Scientist: What surface does this antibody Fv cover on its target, an acyl carrier protein from Bacteroidota?

Colleague: A largely helical face and adjoining loops, where hydrophobic side chains lie among acidic ones. All structures and binding effects here are model predictions, and experiments might show otherwise.

Scientist: The target sequence is: MEKQELIAKINEVLAEEFEVEIEDITPEANIKSTLMLDSLSLVDMVALIESEFGVKIKGTEVSSILTFEALYDFIYERLA

The starting design is: VH: QVQLQETGGGLVQPGGSMKISCVTSGFTSSIYLFSWVRQSPGKGLEWVAEIVYLEGFETTYYAPSVKGRFTVSRDDSQNMVYLQMNNLRAEDTGIYYCAQVLPLRRAMPYWGQGTTVTVSS VL: DIVLTQTPLTLPVSPGQRATISCRASQSLRSRRSNFLNWYQQKPGQPPKLLVHAATNLASGVPARFSGSGSGTDFTLTIHPVEPEDFATYYCQQHAQSPLTFGGGTKLEIK

The predicted pose of the binder on its target:
Amino acid sequence: MEKQELIAKINEVLAEEFEVEIEDITPEANIKSTLMLDSLSLVDMVALIESEFGVKIKGTEVSSILTFEALYDFIYERLA
Amino acid sequence: QVQLQETGGGLVQPGGSMKISCVTSGFTSSIYLFSWVRQSPGKGLEWVAEIVYLEGFETTYYAPSVKGRFTVSRDDSQNMVYLQMNNLRAEDTGIYYCAQVLPLRRAMPYWGQGTTVTVSS
Amino acid sequence: DIVLTQTPLTLPVSPGQRATISCRASQSLRSRRSNFLNWYQQKPGQPPKLLVHAATNLASGVPARFSGSGSGTDFTLTIHPVEPEDFATYYCQQHAQSPLTFGGGTKLEIK
């Protein structure tokens, strides 16, 4: 899967699940504030990524994934 | 092939303590959400506690009726979930189920068979 | 706490008929487009079995004769046609607010 295609899919999945405008999901934007995540909904995001893309995110890793660009890179690097 | 099995129930006096266990197997997710749910003839189903775990992150939640008296935990093998119950009351009597909780939907598709806790003098 | 009130408490029906079970929430269970309500079936001596999640979505392996509907505070589980194996107790459960709460149950009985 091409990286731009992956990015589009990630944004679509996140916008639908967390009910935000897809235009608000930009590479530089902060994930937690943009998706309005708390501790429990952060776990929901990790579960969604595993379900949709087969990529597991550990608790020790999620704290360093602050922006959507970091999330895109994390997922892309771990796709076959 | 997700499997859950509760053990450790029995008779206990009011004010006493008891620890019940749930053996878990068949999970392939990096995220483990388990709830304890109890059931009594007079009160039906009541959610008691939940543990949320992924590597490097763990948090717990409690129903108001048990907060401060009950503690949910897991062991390092990640095959066991526990419920430590202190200062037990007659209204804590029931069948205690452990159930796997889906993170996004908070639905419980997998349940153990339950273990009976009886609080009686 | 969100209180879930189920009606009726007992519902006598004959096989082949339609059964309609109501769950009413003390507060809205809707967040934007999602309704945070699940339905379970329980037979004597068994744990509950998930039937419906998000008010309308059948769980894997649940027959099409089961359906969930409703939004906000008023939800319905419908069984049509009722089969002999459907005689059981049915519970609704909300996850819109902690603590998670269950309805009091509706016992579907043979008429």
């Amino acid at each position: 899967m091409e990286k731009q295609e992956l990015i589009a899919k990630i944004n679509e999945v996140l916008a639908e699940e967390f009910e935000v405008e897809i235009e608000d999901i930009t590479p530089e934007a902060n994930i937690k504030s943009t998706l309005m995540l708390d501790s429990l909904s952060l776990v929901d995001m990790v579960a969604l990524i595993e379900s949709e893309f087969g990529v597991k995110i550990k608790g020790t890793e999620v704290s360093s994934i602050l922006t959507f660009e970091a999330l895109y890179d994390f997922i892309y690097e771990r796709l076959a | 092939q997700v499997q859950l099995q509760e053990t450790g129930g029995g008779l206990v006096q009011p004010g006493g303590s008891m620890k019940i266990s749930c053996v878990t197997s068949g999970f392939t997710s990096s995220i483990y959400l388990f709830s304890w749910v109890r059931q009594s003839p007079g009160k039906g189903l009541e959610w008691v506690a939940e543990i949320v775990y992924l590597e490097g992150f763990e948090t717990t939640y409690y129903a108001p009726s048990v907060k401060g008296r009950f503690t949910v935990s897991r062991d390092d093998s990640q095959n066991m979930v526990y419920l430590q119950m202190n200062n037990l009351r007659a209204e804590d009597t029931g069948i205690y189920y452990c159930a796997q909780v889906l993170p996004l939907r908070r639905a419980m598709p997998y349940w153990g068979q339950g273990t009976t806790v009886t609080v009686s003098s | 706490d969100i209180v879930l009130t189920q009606t009726p408490l007992t519902l006598p029906v004959s096989p082949g008929q339609r059964a309609t079970i109501s769950c009413r929430a003390s507060q809205s269970l809707r967040s934007r487009r999602s309704n945070f309500l699940n339905w379970y079936q329980q037979k004597p001596g068994q744990p509950p079995k998930l039937l419906v999640h998000a008010a309308t979505n059948l769980a894997s392996g649940v027959p099409a004769r089961f359906s969930g509907s409703g939004s906000g505070t008023d939800f319905t589980l419908t069984i049509h046609p009722v089969e002999p194996e459907d005689f059981a107790t049915y519970y609704c459960q909300q996850h819109a607010q902690s603590p998670l709460t269950f309805g009091g149950g509706t016992k579907l009985e043979i008429k």

Numbering runs sequentially along each chain. Where do the loops sit?

Colleague: The heavy loops cover target Leu40, Val43, Asp44, Val46 and Ala47, reaching out to Glu50 and Lys58. Light CDR-L1 lies against target Glu19.

Scientist: What does light R30Y do?

Colleague: Light Arg30, in CDR-L1, has no lasting target contact. Computed binding goes up, making this mutant the running best. The tyrosine makes no steady contact either, but nearby light Arg32 gains a salt bridge to target Glu17, so the benefit may come through loop positioning.

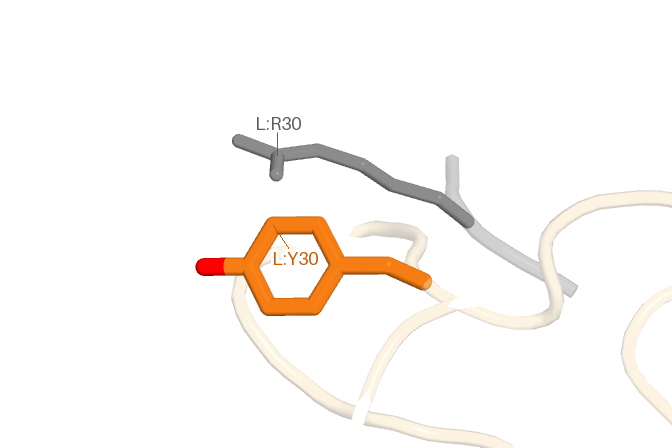
Light R30Y has no target residue near enough to draw; close-ups show old side chains gray, new ones orange and target residues blue. Throughout, dashed lines are the polar contacts of just the one model drawn; a bond that most other predictions lack is treated as absent in the text.

Scientist: How about heavy R106V with light R32S?

Colleague: Heavy Arg106, in CDR-H3, rests on target Leu40 and pairs with Asp44. Light Arg32 contacts target Phe18 and pairs with Glu17 and Asp44. The calculation strongly disfavors this mutant and finds no reliable placement for it. Removing both positive charges from the acidic patch is a plausible cause, though their shares cannot be separated.

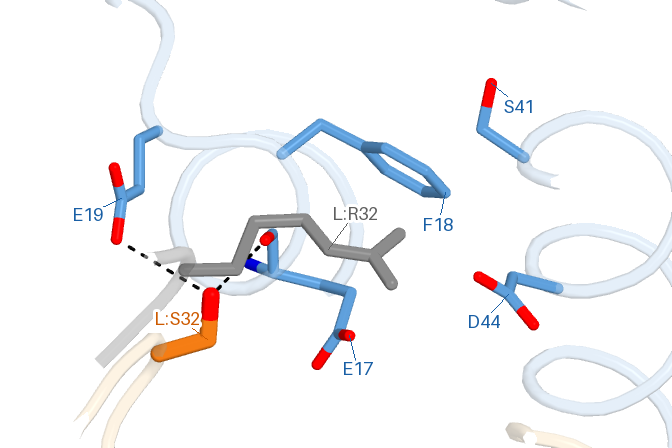
Light R32S is shown with target Glu17, Phe18, Glu19 and Asp44.

Scientist: And heavy R106W alone?

Colleague: This replaces the same arginine at target Leu40 and Asp44. Computed binding is essentially unchanged, and the running best stays. Tryptophan lies against both residues and hydrogen-bonds to Asp44, suggesting that a large hydrogen-bond donor can stand in for the charge.

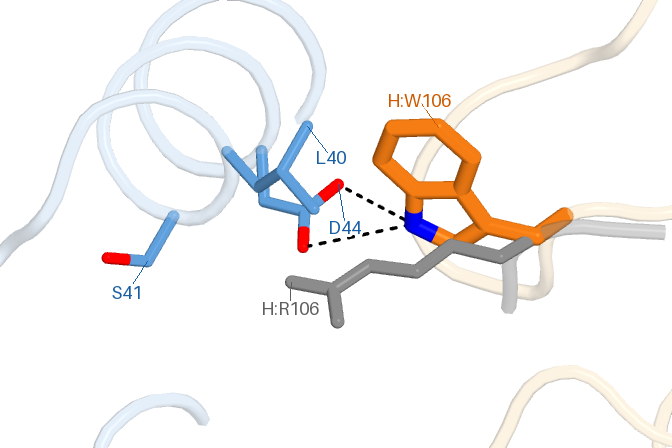
Heavy R106W is shown with target Leu40, Ser41 and Asp44.

Scientist: What about heavy V52F and P103R with light S31Y and R32A?

Colleague: Heavy Val52 touches target Leu40 and Val43, and heavy Pro103 touches Ala47. Light Ser31 has no steady partner, while light Arg32 holds target Glu17, Phe18 and Asp44. The modelled interaction gets much weaker, with no dependable binding arrangement. Crowding at the helix and lost salt bridges could both contribute.

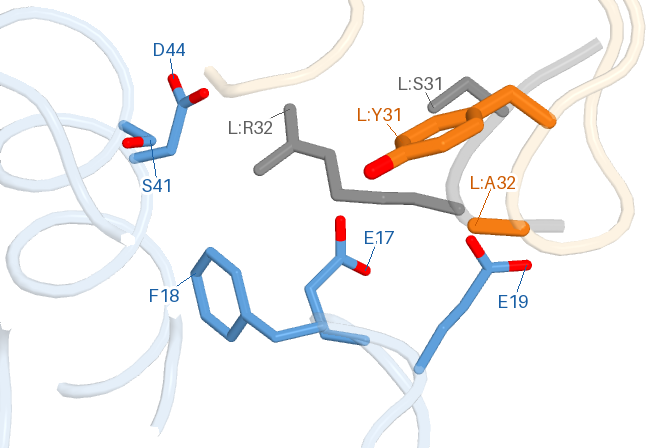
Light R32A and S31Y, laid onto the earlier design's pose, appear with target Glu17, Phe18, Glu19 and Asp44.

Scientist: What happens with light R33Y?

Colleague: Light Arg33 lies against target Glu16 and hydrogen-bonds to its backbone. The substitution is computed to be about neutral and is not kept. Tyrosine leans on Glu16 and Glu19, so its broad ring may compensate for the lost hydrogen bond.

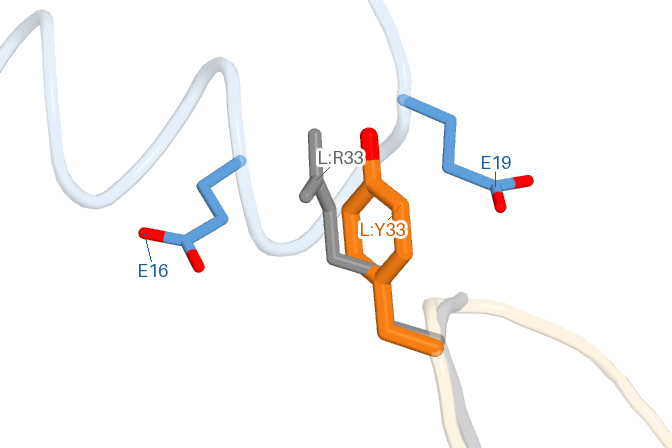
Light R33Y is shown with target Glu16 and Glu19.

Scientist: Suppose the heavy chain takes S30R, L33S, V52S and L54I.

Colleague: Heavy Ser30 grazes target Lys58 and Gly59. Heavy Leu33, Val52 and Leu54 all touch target Val43, with Val52 also on Leu40 and Leu54 on Gly59. Computed binding goes down. Heavy Arg30 gains a salt bridge to target Glu50, and Ile54 contacts Val43, Val46, Lys58 and Gly59, but both new serines largely lose touch. Lost hydrophobic cover may outweigh the gains.

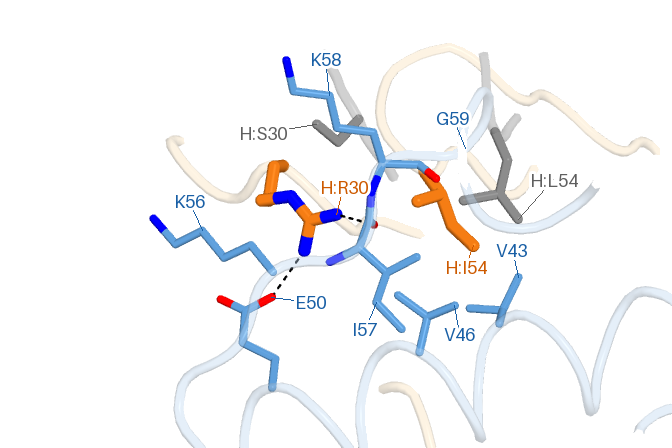
Heavy L54I and S30R appear with target Val43, Val46, Glu50, Lys56 and Lys58.

Scientist: How do heavy I31V and F57L fare?

Colleague: Heavy Ile31 sits on target Val43 and Val46, and heavy Phe57 on Ser39 and Leu42. The pair is favored by the calculation and joins the running best. Valine has no steady contact here, and leucine touches target Gly59 instead. These contacts do not explain the gain, and neither substitution can be credited alone.

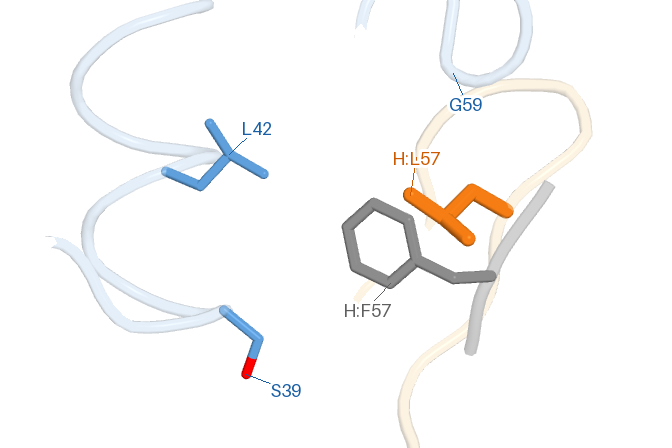
Heavy F57L is shown with target Ser39, Leu42 and Gly59.

Scientist: What does heavy L33R do?

Colleague: Heavy Leu33, in CDR-H1, covers target Leu40 and Val43. The substitution is expected to reduce affinity sharply. Arginine forms a salt bridge with target Asp44, but the leucine's contacts vanish, as does heavy Leu54's contact with Val43. The ion pair probably cannot repay putting a charge beside this hydrophobic patch.

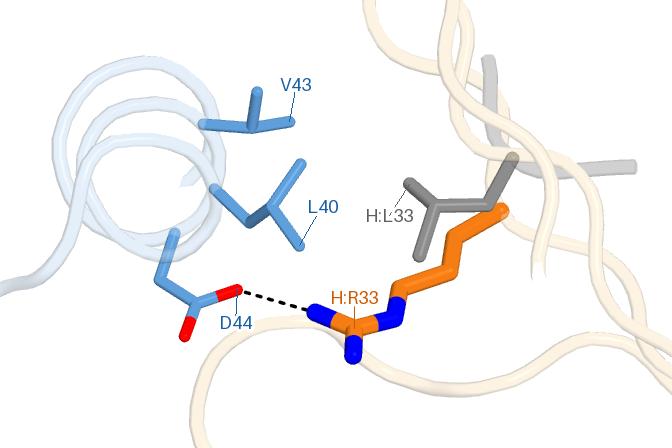
Heavy L33R is shown with target Leu40, Val43 and Asp44.

Scientist: And light R32Y?

Colleague: Light Arg32 pairs with target Glu17 and Asp44, touches Phe18 and makes a backbone hydrogen bond to Glu19. The modelled interaction gets weaker. Tyrosine retains only the Phe18 contact, which suggests this site needs a long cation that can reach both acids.

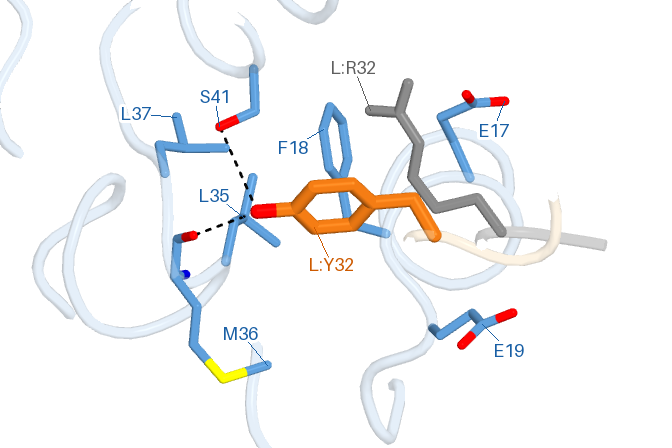
Light R32Y is shown with target Glu17, Phe18 and Glu19.

Scientist: What about heavy F34V?

Colleague: Heavy Phe34 has no persistent target contact. The change is computed to be favorable and enters the running best. Valine also stays off the target, but heavy Ser30 gains contact with target Lys56 and heavy Val31 with Ala47, while some contacts with Val43 and Ser39 fade. CDR-H1 may be settling differently.

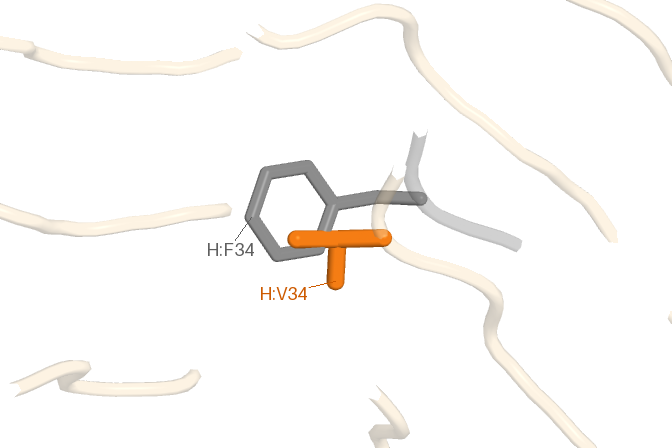
Heavy F34V is shown, with no target residue close enough to draw.

Scientist: Does light S98I change anything?

Colleague: Light Ser98, in CDR-L3, has no regular partner on the target. Computed binding holds about level, so the serine stays. Isoleucine reaches target Leu40, a reasonable hydrophobic match, but light Arg32 loses some contact with Glu17, perhaps offsetting it.

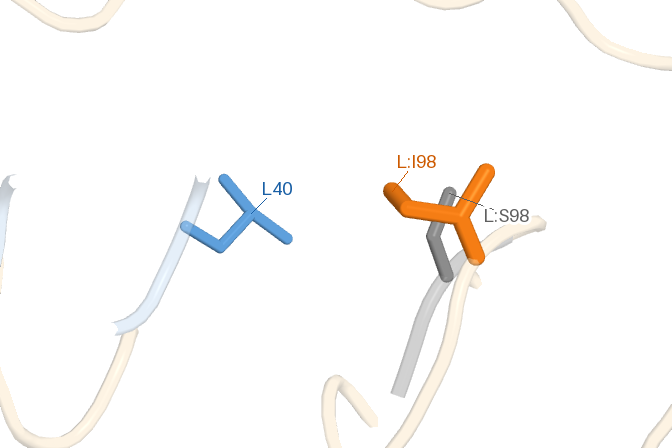
Light S98I is shown with target Leu40.

Scientist: Take heavy R106V with light S31V, R32K and R33F.

Colleague: Heavy Arg106 holds target Leu40 and Asp44, and light Ser31 brushes Glu19. Light Arg32 pairs with target Glu17 and Asp44, and light Arg33 here pairs with Glu16. Computed binding goes down steeply. Heavy Val106 loses touch, light Val31 only brushes Glu19, Lys32 settles against Glu19, and Phe33 lies on Glu16 and Glu19. The salt bridges from these positions all disappear, as does heavy Arg105's to Glu17. That collective loss is the likely cause, and even lysine does not preserve the arginine's pairings in this company.

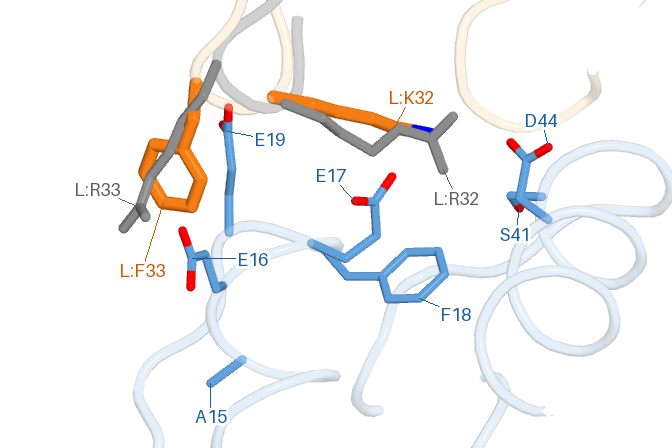
Light R32K and R33F appear with target Glu16, Glu17, Phe18, Glu19 and Asp44.

Scientist: What of heavy Y53H with light S31D, N57T and S98I?

Colleague: Light Ser31 skims target Glu19, and the other three have no steady contact. This combination is expected to enhance affinity and becomes the running best. Light Ile98 meets target Leu40, light Asp31 still only skims Glu19, and the others stay clear. Since S98I alone is neutral in the calculation, the other substitutions presumably contribute, but the contacts do not show how.

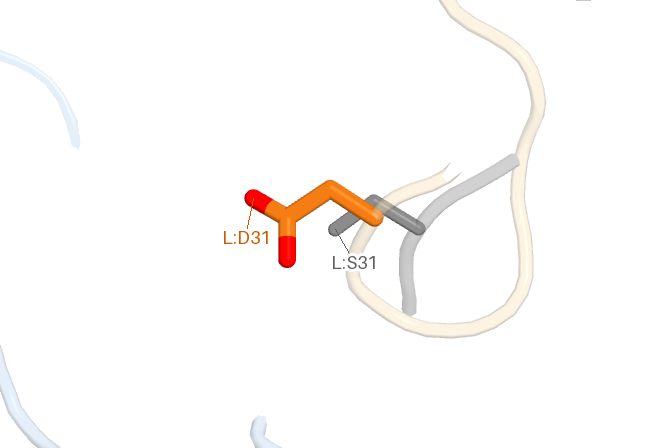
Light S31D is shown, with no target residue within drawing range.

Scientist: And heavy L33I with light A59H?

Colleague: Heavy Leu33 now only grazes target Leu40 and Val43, and light Ala59 has no stable contact. The pair is disfavored by the calculation. Neither new residue engages the target, and heavy Glu55 loses its salt bridge to target Lys58. Isoleucine's branching might shift the heavy loops, though the histidine could also be responsible.

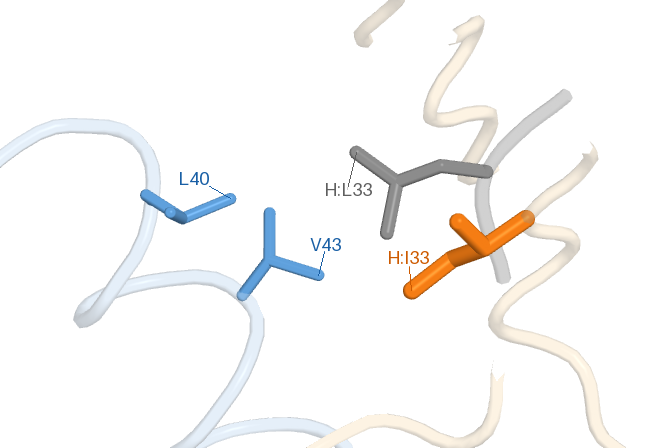
Heavy L33I is shown with target Leu40 and Val43.

Scientist: How about heavy S29H and T59S with light R33G and I98L?

Colleague: Heavy Ser29 and Thr59 lightly touch target Glu50 and Ser39, respectively. Light Arg33 lies along target Glu16 and Glu19, and light Ile98 on Leu40. The modelled interaction gets far weaker. The new heavy residues remain marginal, light Gly33 keeps only a backbone hydrogen bond to Glu19, and light Leu98 hardly reaches Leu40. Lost side-chain contact and a more flexible CDR-L1 may share the blame.

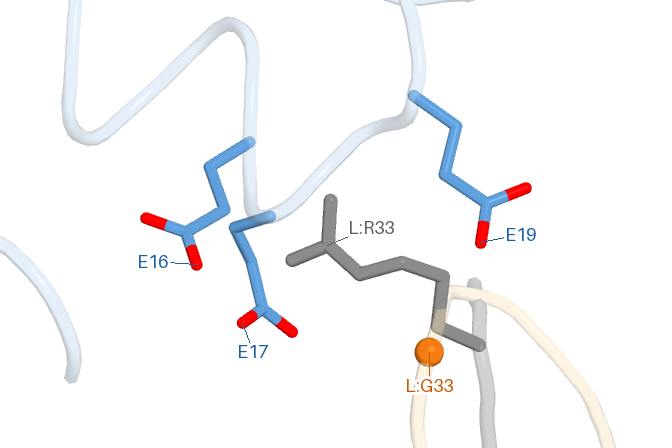
Light R33G is shown with target Glu16, Glu17 and Glu19.

Scientist: What does light N35S do?

Colleague: Light Asn35 makes no sustained target contact. The substitution is computed to be unfavorable. Serine makes none either, but light Arg32 loses its salt bridge to target Glu17 and its backbone hydrogen bond to Glu19. The asparagine may help hold that arginine in place.

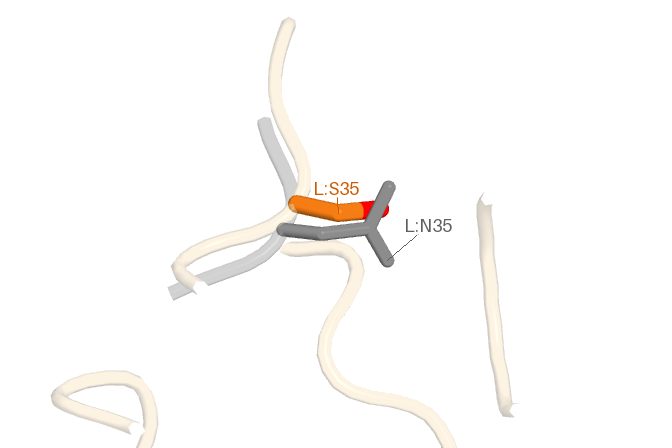
Light N35S is shown, with no target residue near enough to include.

Scientist: Which design comes out best overall?

Colleague: The one carrying heavy I31V, F34V, Y53H and F57L with light R30Y, S31D, N57T and S98I. Its computed binding is far stronger than the starting design's, and its interface is predicted with confidence.

Its sequence is: VH: QVQLQETGGGLVQPGGSMKISCVTSGFTSSVYLVSWVRQSPGKGLEWVAEIVHLEGLETTYYAPSVKGRFTVSRDDSQNMVYLQMNNLRAEDTGIYYCAQVLPLRRAMPYWGQGTTVTVSS VL: DIVLTQTPLTLPVSPGQRATISCRASQSLYDRRSNFLNWYQQKPGQPPKLLVHAATTLASGVPARFSGSGSGTDFTLTIHPVEPEDFATYYCQQHAQIPLTFGGGTKLEIK

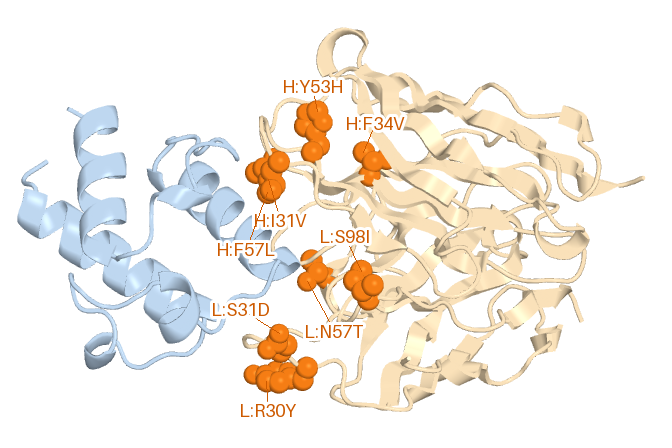
The final complex shows the target in pale blue, the binder in pale orange and side chains that differ from the start as orange spheres.

Scientist: So what does this target want from a binder?

Colleague: The predictions favor arginine at light 32, spanning target Glu17 and Asp44, with light Asn35 retained nearby. Heavy 106 suits a large hydrogen-bond donor, arginine or tryptophan, at target Leu40 and Asp44. Light 33 accepts arginine or tyrosine along Glu16 and Glu19.

Over the target's hydrophobic helix face, they favor nonpolar residues such as heavy Val31, Val52, Leu54, Pro103 and Leu104, with leucine kept at heavy 33. At the edges, heavy Ser30 hydrogen-bonds to target Glu50, heavy Glu55 pairs with Lys58, and heavy Arg105 with Glu17.

They disfavor a charge at heavy 33 and combinations that strip the arginines from the acidic patch or shrink the residues covering Val43. Positions off the interface deserve attention too, since light Tyr30 and heavy Val34 each raise computed binding without steady contact with the target.